# Side-chain requirements at a minibinder interface with an NTF2 family protein

The starting design is a 74-residue minibinder that rests one strand and one helix against the β-sheet of its target, a nuclear transport factor 2 (NTF2) family protein from Gammaproteobacteria. All structures here, and every shift in the prospects of binding, are computed predictions that no measurement has confirmed.

Target sequence: MNDSKKLEHFLHVQVEHWNKGDKEGFLGCYRDIAENGLDIEYVGYPKADPWVTLNAMWDQEREKIRIDILAAIVSGNEAACHHRNNRTTGEPATHTIELYKFENGHLSARYFIGR

Starting design: MSEEERADEPMDLDIDENTRVVIYILGNEVVVEIYMSKKAPKSNLSTARRILALTRKANPDKKITIRYIDLDKQ

A model of the two together, with the target as the first chain:
């Protein structure tokens, strides 16, 4: 119950901070929910330290992308989200499917990047 | 000005070597094609179903067509 409300809040607030350009708020969302650990996997890519991954994502992509949440589903301690990543340069948008699991203060994320 | 939303091109997701999900729009219909090997772990089916649920939610006013394609017979 509390887990699903935390997930629901996290899914929307992280995107809000991303779109506002608030790096501290963006990283803070992950810090706040993932009290007991964070794992992030880009499916098809080598797994790295999640905080290195989040910082690289911000530093390399934040200015290029504005995110629309096309759909989000929270069920118990799991969530799924469909993002449209709009390119500020006029290039075609890309899409990401994000799957989250949250348990005992640990957040695991798997990101699938569409072509 | 032409379409700014060319980003609505088909979404093509490689879950792994045993499962691929392709989604495209045909007018007022959304087609979800789930390519799966019989060797795929059950978690791949769960993942595909979650992607389908997201697609239904993102397209509430469209008809959804689901096609399962056996990679072992293609």
């Amino acid at each position: 119950m509390n887990d699903s409300k935390k997930l629901e809040h996290f899914l929307h607030v992280q995107v809000e901070h991303w779109n506002k350009g608030d790096k501290e708020g963006f990283l803070g969302c992950y810090r706040d929910i993932a009290e007991n650990g964070l794992d992030i996997e880009y499916v098809g890519y080598p797994k790295a330290d999640p905080w290195v991954t989040l910082n690289a994502m911000w530093d390399q992509e934040r200015e290029k992308i504005r995110i629309d949440i096309l759909a989000a589903i929270v069920s118990g301690n799991e969530a799924a989200c469909h993002h449209r990543n709009n390119r500020t340069t006029g290039e075609p948008a890309t899409h990401t499917i994000e799957l989250y699991k949250f348990e005992n203060g640990h957040l695991s994320a798997r990101y699938f990047i569409g072509r | 000005m032409s379409e700014e939303e060319r980003a609505d091109e088909p979404m093509d997701l490689d879950i792994d070597e045993n499962t691929r999900v392709v989604i495209y729009i045909l007018g007022n219909e959304v087609v979800v094609e789930i390519y799966m090997s019989k060797k795929a772990p059950k978690s791949n089916l769960s993942t595909a179903r979650r992607i389908l649920a997201l697609t239904r939610k993102a397209n509430p006013d469209k008809k959804i067509t689901i096609r399962y394609i056996d990679l072992d017979k293609q």

The binder's first strand, including M11 to I15, runs past target H95, I97, F112 and R115. Its first helix, including T47 to A58, covers target L99, I97 and a patch formed by L70 to I73 and A80 to H82. Each round is compared with the parent sequence, the best design up to that point. Changes always refer to binder residues.

## The first strand and the facing helix

Round 1 makes D8->E/D14->S. Loop residue D8 grazes target R84, and strand residue D14 grazes target V43 and F112. By the model, the variant is much less likely to bind. E8 hydrogen-bonds to target H95 and S14 remains peripheral, but binder D12 loses its salt bridge and packing with target R115, which may outweigh the gain.

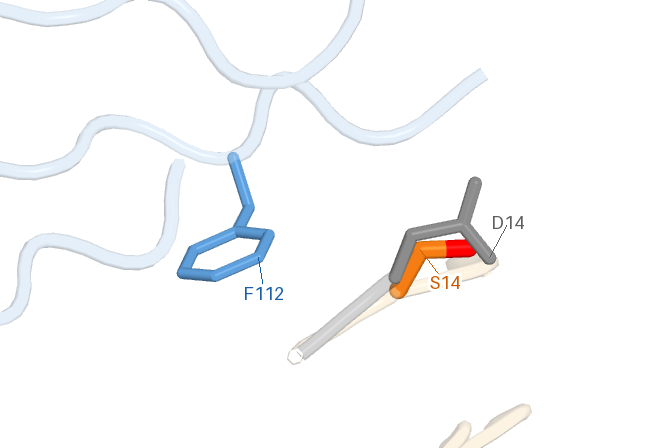
D14->S near target F112, with the old binder laid onto the new pose; in close-ups the old side chain is gray, the new one orange and target residues blue. Only one of the repeated predictions is pictured each time, with dashes for its possible hydrogen bonds; the text follows the consensus of the predictions, so the two can differ.

Round 2 tests D12->E/A53->F. D12 holds target R115 through a backbone hydrogen bond, packing and a salt bridge, while A53 on the helix only brushes target I73. The model makes binding far less likely and yields no reliable arrangement of the complex. The longer acid may misplace its charge, or the ring may crowd the helix face.

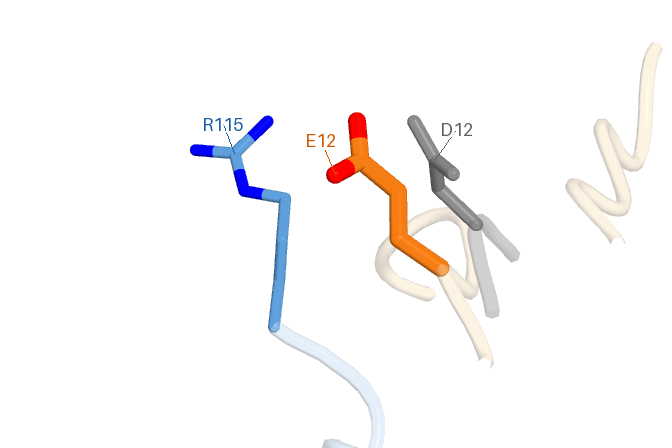
D12->E beside target R115.

In round 3, R50->K/L54->Y alters the helix. R50 hydrogen-bonds to the backbone of target A79 and lies against L99; L54 nestles among target A71, A72, I73, A80, C81, H82 and I97. This variant is much less likely to bind, by the model, and cannot be placed with confidence. Tyrosine is plausibly too bulky for so enclosed a site.

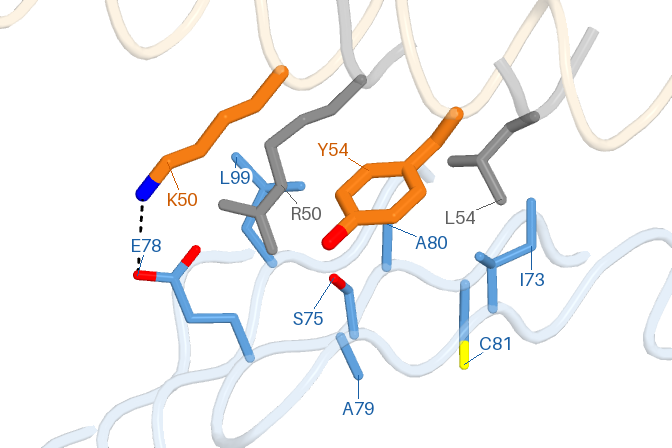
L54->Y and R50->K with target I73, E78, A80, C81 and L99.

Round 4 combines S2->T/M11->V/K57->L. S2 has no lasting contact, M11 lies on target H82, H95 and I97, and K57 touches target A71 and I73 while hydrogen-bonding to the A72 backbone. Binding becomes far less likely in the model. V11 retains only target H95, L57 only I73, and T2 stays free. Binder D8 gains target R84 and H95, but D12 again loses its salt bridge to R115, possibly a shared cause with round 1.

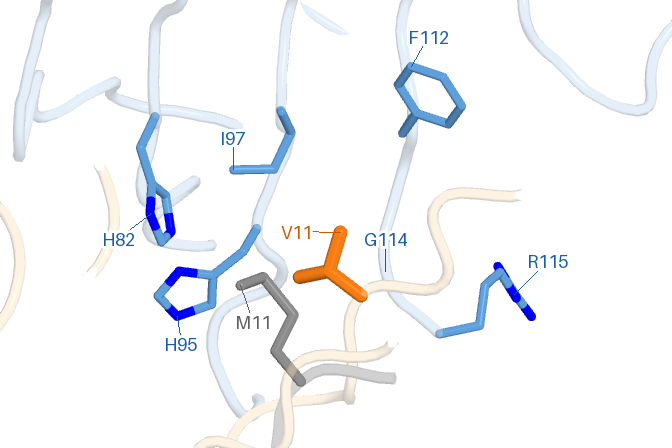
M11->V among target H82, H95, I97 and F112.

## The polar margins of the interface

Round 5 introduces R20->Y/R50->F. R20, on the second strand, sits near the like charge of target R115, and R50 contacts target A79 and L99. The model rates the variant less likely to bind. Y20 makes no stable contact, and F50 lies against target E78, A80 and L99. A ring cannot replace the arginine's hydrogen bond and may be a poor neighbour for the acidic E78.

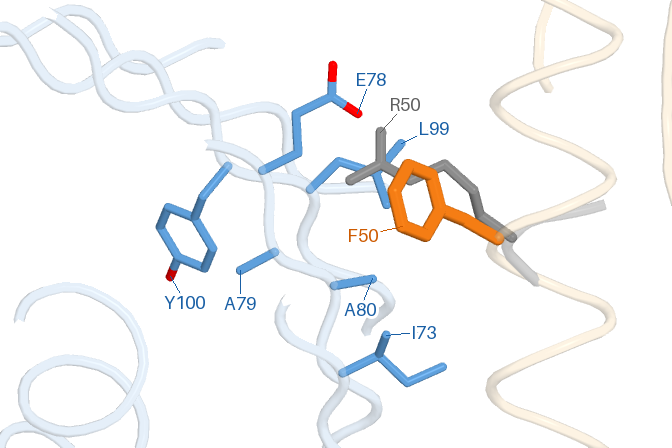
R50->F near target E78, A79, A80 and L99.

Round 6 makes P10->Y/K57->Y, replacing a loop proline that skims target R115 and the lysine that meets target A71 to I73. By the model, the variant is about as likely to bind as its parent, which is retained. Y10 is marginal, and Y57 covers target A71 and I73 without the hydrogen bond. Binder E9 gains bonds to target R84 and H95, perhaps offsetting this and some lost packing at binder D12 and T47.

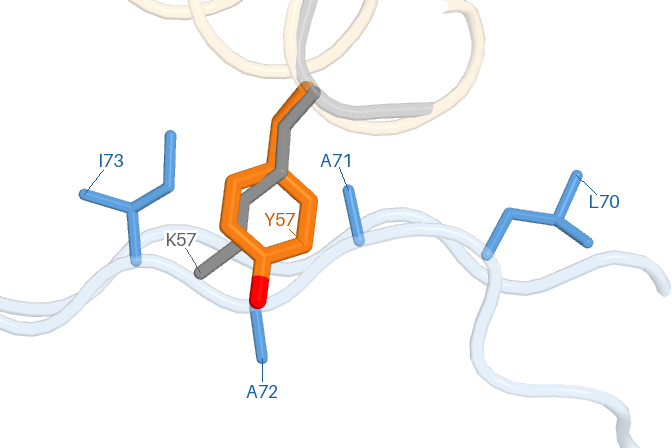
K57->Y beside target L70, A71, A72 and I73.

Round 7 tests M11->V/R50->K/A53->Q. M11 spans target H82, H95 and I97, R50 meets target A79 and L99, and A53 grazes target I73. The variant is more likely to bind, by the model, and becomes the parent sequence. K50 forms a salt bridge with target E78 while still resting on L99. V11 keeps only target H95, Q53 remains peripheral, and binder K57 leaves target I73. The new charge pair is the likeliest benefit, though it is not tested alone. V11 and K50 both appeared in poor variants earlier, so their companion changes evidently matter.

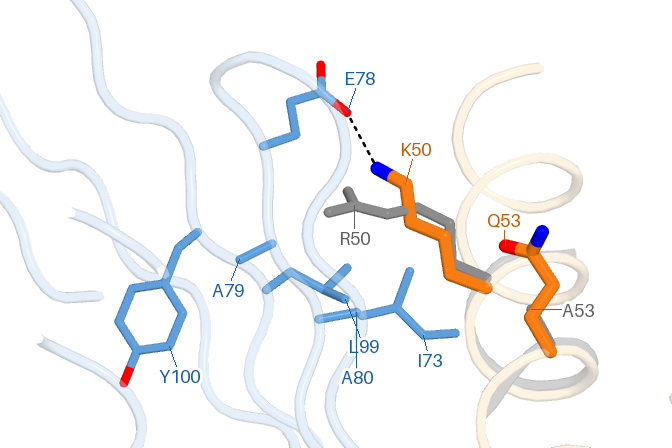
R50->K and A53->Q with target I73, E78, A79 and L99.

In round 8, K50->M/I51->W replaces that lysine, paired with target E78 and lying on L99, and an isoleucine resting on target I97. The model finds binding much less likely. M50 touches only target A80, W51 gains no partner beyond I97, and binder T47 loses target F112. Removing the charge and adding bulk beside it could both contribute.

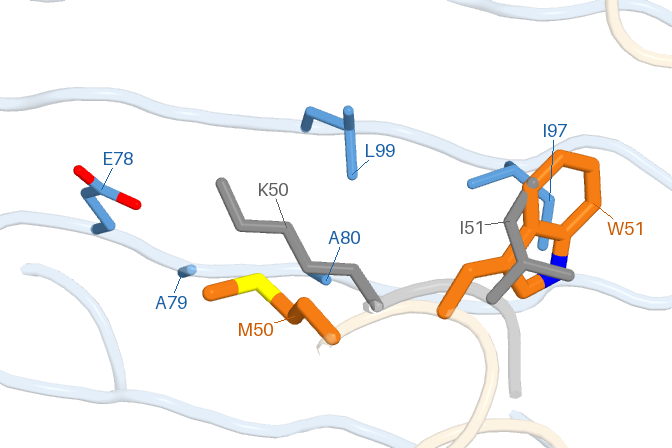
K50->M and I51->W near target E78, A80, I97 and L99.

## The loop and strand beside target H95 and R115

Round 9 makes E9->D/A48->V. Loop residue E9 only brushes target P92, and A48 on the helix has no persistent target contact. By the model, this variant is more likely to bind, and both changes pass into the parent sequence. D9 forms a salt bridge with target R84 and lies against H95, hydrogen-bonding to it through both backbone and side chain. The shorter acid seems well matched to this polar site, although V48, still without contacts, could act indirectly.

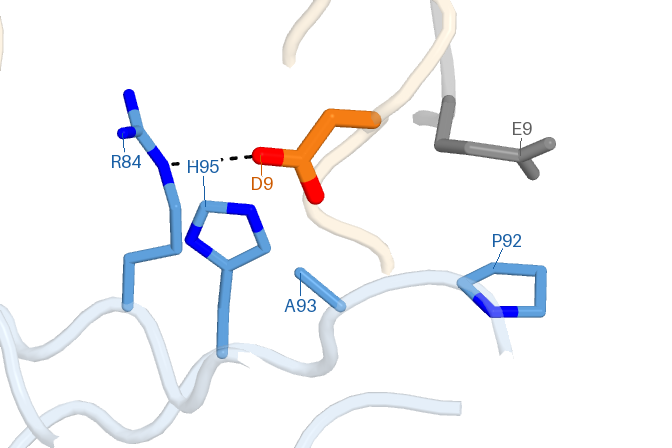
E9->D among target R84, P92, A93 and H95.

Round 10 tries D9->N/R20->E, changing the aspartate bound to target R84 and H95 and the arginine near target R115. Binding is far less likely, according to the model. The binder shifts: N9 meets the target A93 backbone and R115, E20 finds no steady partner, and binder D8 takes over target R84 and H95. Binder D12 loses its whole hold on R115, suggesting that the strand has slipped.

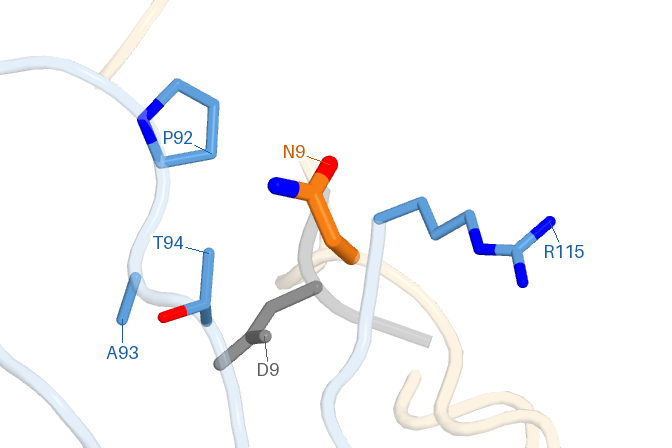
D9->N near target P92, A93, T94 and R115, with the old binder laid onto the new pose.

Round 11 combines L13->M/R20->S/I51->Q. L13 lies on target I97 and F112, R20 is near target R115, and I51 also covers I97. The model judges the variant much less likely to bind and gives no dependable complex. A flexible methionine and a polar glutamine may together spoil the hydrophobic cover of I97.

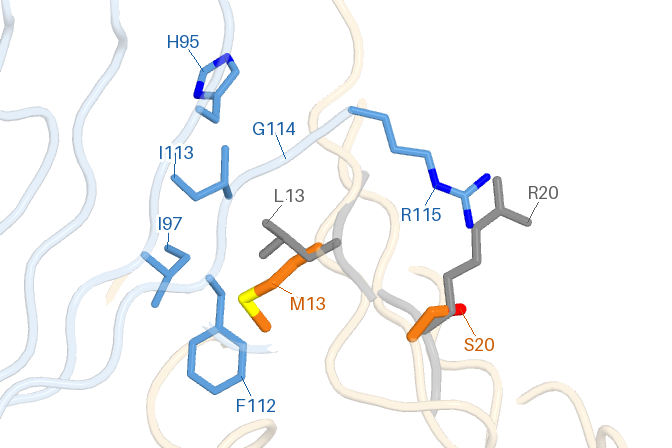
L13->M and R20->S with target I97, F112 and R115, the variant laid onto the earlier design's pose.

Round 12 makes D9->E/L54->M, altering the partner of target R84 and H95 and the leucine enclosed by the patch around target A80. The variant is far less likely to bind, by the model. M54 keeps most neighbours but loses target A72, while the binder shifts and E9 reaches target R87, A93 and T94. Binder D8 moves onto target R84 and H95, D12 loses its backbone bond to R115, and D14 loses a salt bridge it had formed there. Strand displacement is again a plausible cause.

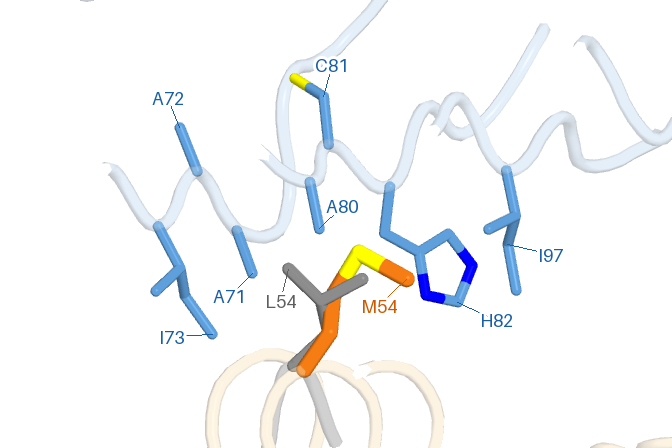
L54->M among target A71, A72, I73, A80, H82 and I97.

In round 13, D9->H/V11->H/I15->Y changes two residues that contact target H95, with D9 also pairing with R84, and one that rests on target F112. The model makes binding much less likely and settles on no trustworthy placement. Three rings may be too much for this stretch, but there are no contacts to show which is responsible.

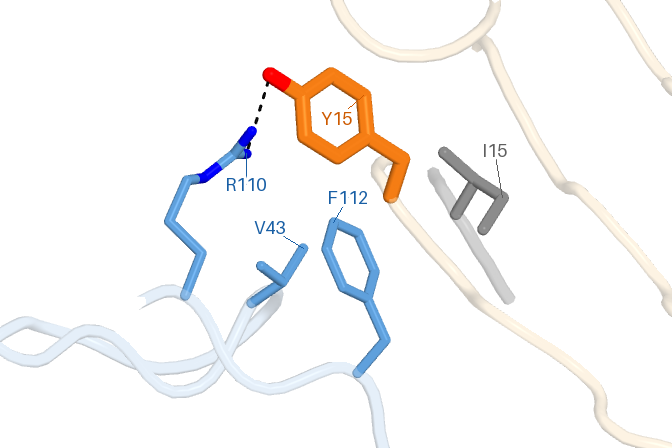
I15->Y near target V43, R110 and F112.

## The hydrophobic contacts and their neighbours

Round 14 tests D9->L/Q53->R/L54->V. D9 binds target R84 and H95, Q53 skims target I73, and L54 fills the adjacent patch. By the model, binding is far less likely. L9 scarcely reaches target H95, R53 settles on I73, and V54 loses target A72, I73 and I97. Valine probably underfills the site, compounding the loss of polar bonds in the loop.

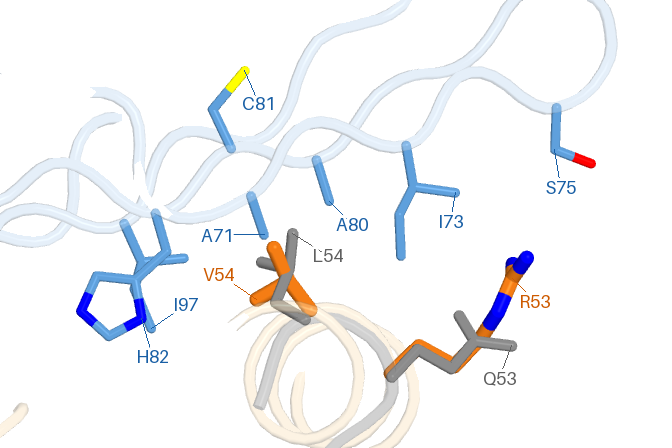
L54->V and Q53->R with target A71, I73, A80, H82 and I97.

Round 15 makes D9->H/I15->Y, replacing the partners of target R84 and H95 and of target F112 while leaving V11 intact. This variant is also much less likely to bind in the model. H9 moves to target P92, A93, T94 and R115, and Y15 contacts target L99, R110 and F112. Binder D8 picks up target R84 and H95, but D12 loses its backbone bond, T47 loses target F112 and K50 loses L99. The new contacts seem to displace more useful ones.

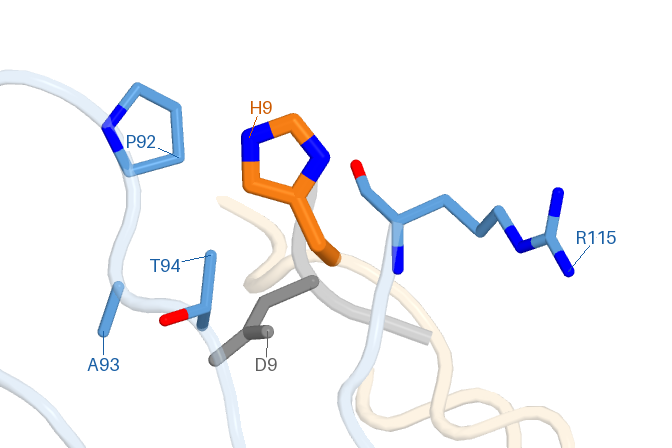
D9->H near target P92, A93, T94 and R115, with the old binder laid onto the new pose.

Round 16 introduces V11->I/I15->L/T47->S at residues that lie on target H95, on F112, and on both L99 and F112, respectively. The model rates the variant far less likely to bind. I11 and L15 keep their partners, but S47 only grazes target L99 and R110, and binder D9 loses its side-chain hold on target R84 and H95. Threonine's methyl group may be needed for packing.

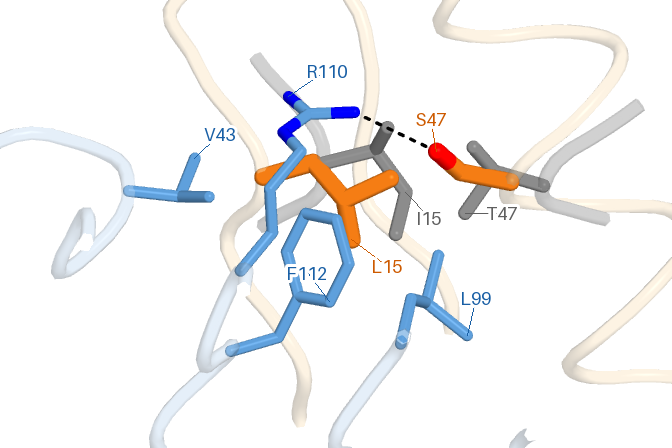
T47->S and I15->L with target V43, L99, R110 and F112.

Round 17 pairs D9->E/L13->I. D9 is bonded to target R84 and H95, and L13 covers target I97 and F112. By the model, binding is about equally likely, and the parent sequence stays. I13 preserves both contacts, whereas E9 touches only target P92. The D9 bonds thus appear dispensable here; the contacts do not reveal what, if anything, compensates.

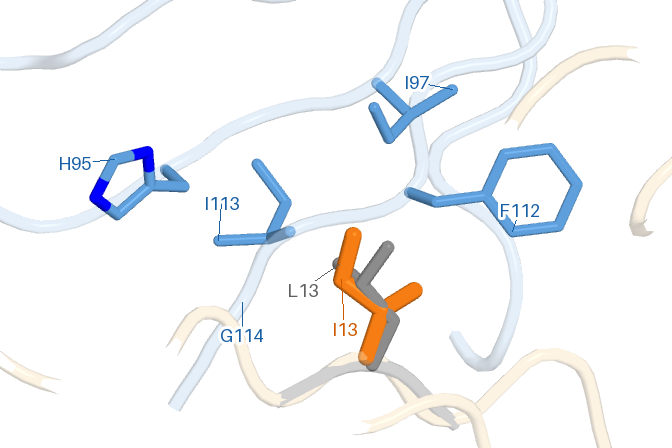
L13->I among target H95, I97 and F112.

Round 18 makes L54->I/K57->S/A58->G. L54 fills its patch, K57 meets target A71 and the A72 backbone, and A58 rests on target L70. The variant is neither more nor less likely to bind, by the model, and is not kept. I54 retains all of leucine's neighbours, S57 touches target I73, and G58 largely withdraws. Binder D8 replaces D9 at target R84 and H95, and T47 hydrogen-bonds to target R110. The intact packing at position 54 may explain the tolerance.

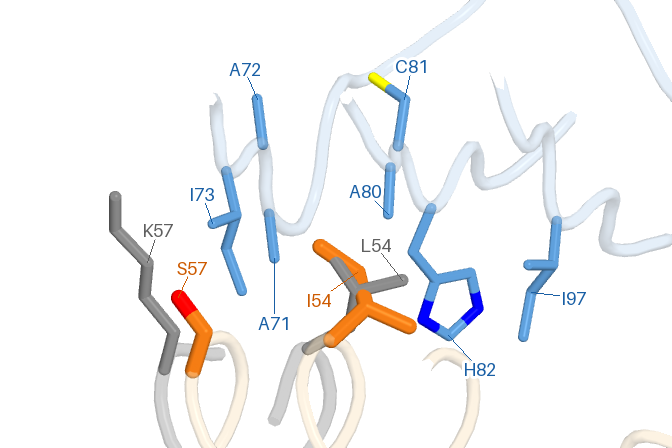
L54->I and K57->S with target A71, A72, I73, A80 and H82.

Round 19 tests V11->Y/D12->Y/K57->M, at residues contacting target H95, R115, and A71 and A72, respectively. Binding is much less likely, by the model. Y11 adds a hydrogen bond to target H82, and M57 and binder Q53 lie on target I73. Y12 keeps the backbone bond and packing but cannot form the salt bridge, and binder D9 loses its side-chain bonds. The loss of both charge pairs is a reasonable explanation.

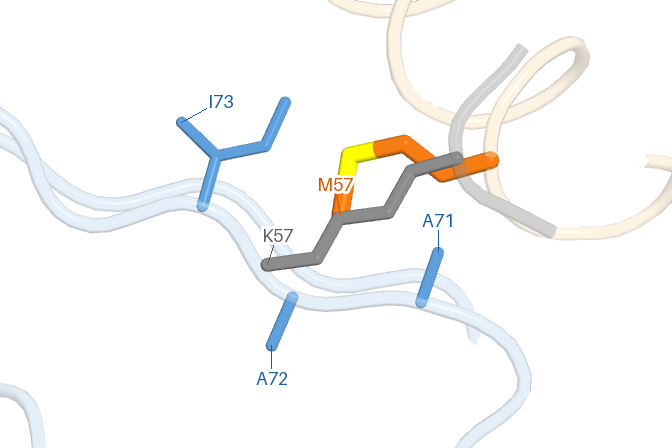
K57->M beside target A71, A72 and I73.

## What the target asks of a binder

The best design comes from round 9 and carries E9->D/M11->V/A48->V/R50->K/A53->Q. By the model, it is more likely to bind than the starting design, and its interface is predicted with confidence.

Final design: MSEEERADDPVDLDIDENTRVVIYILGNEVVVEIYMSKKAPKSNLSTVRKILQLTRKANPDKKITIRYIDLDKQ

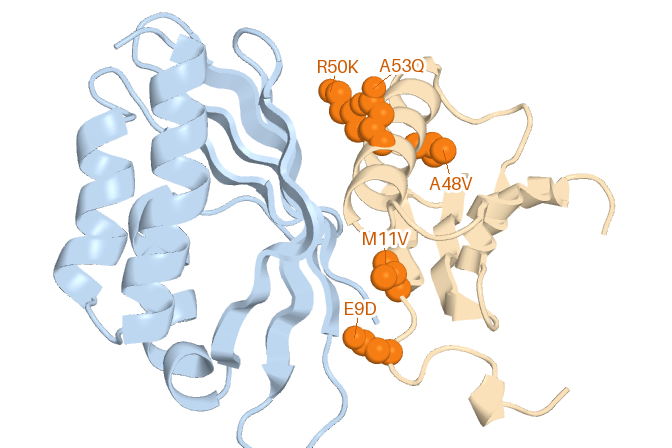
The whole final complex, with the target pale blue, the binder pale orange and side chains that differ from the start as orange spheres.

Because every round combines changes, preferences at single positions remain inferences. The predictions favor a closely fitted aliphatic core. Binder position 54 suits leucine or isoleucine, while tyrosine, methionine and valine appear only in much poorer variants. Leucine or isoleucine at 13, isoleucine at 15 and 51, and threonine at 47 cover target I97, L99 and F112.

Around this core, the predictions favor complementary charges: binder D12 against target R115, supported by D14, lysine at 50 against target E78, and aspartate at 9 against target R84 and H95, although that last pairing can be lost without clear cost. Binder positions 10, 57 and 58 appear more permissive.

The predictions disfavor large rings at binder positions 15, 51 and 54, uncharged residues at 12 and 50, and above all changes that loosen the first strand from target R115. No variant that replaces binder R20 improves on its parent, despite the nearby like charge, and extra contacts offer little when they displace those that hold the strand and helix in place.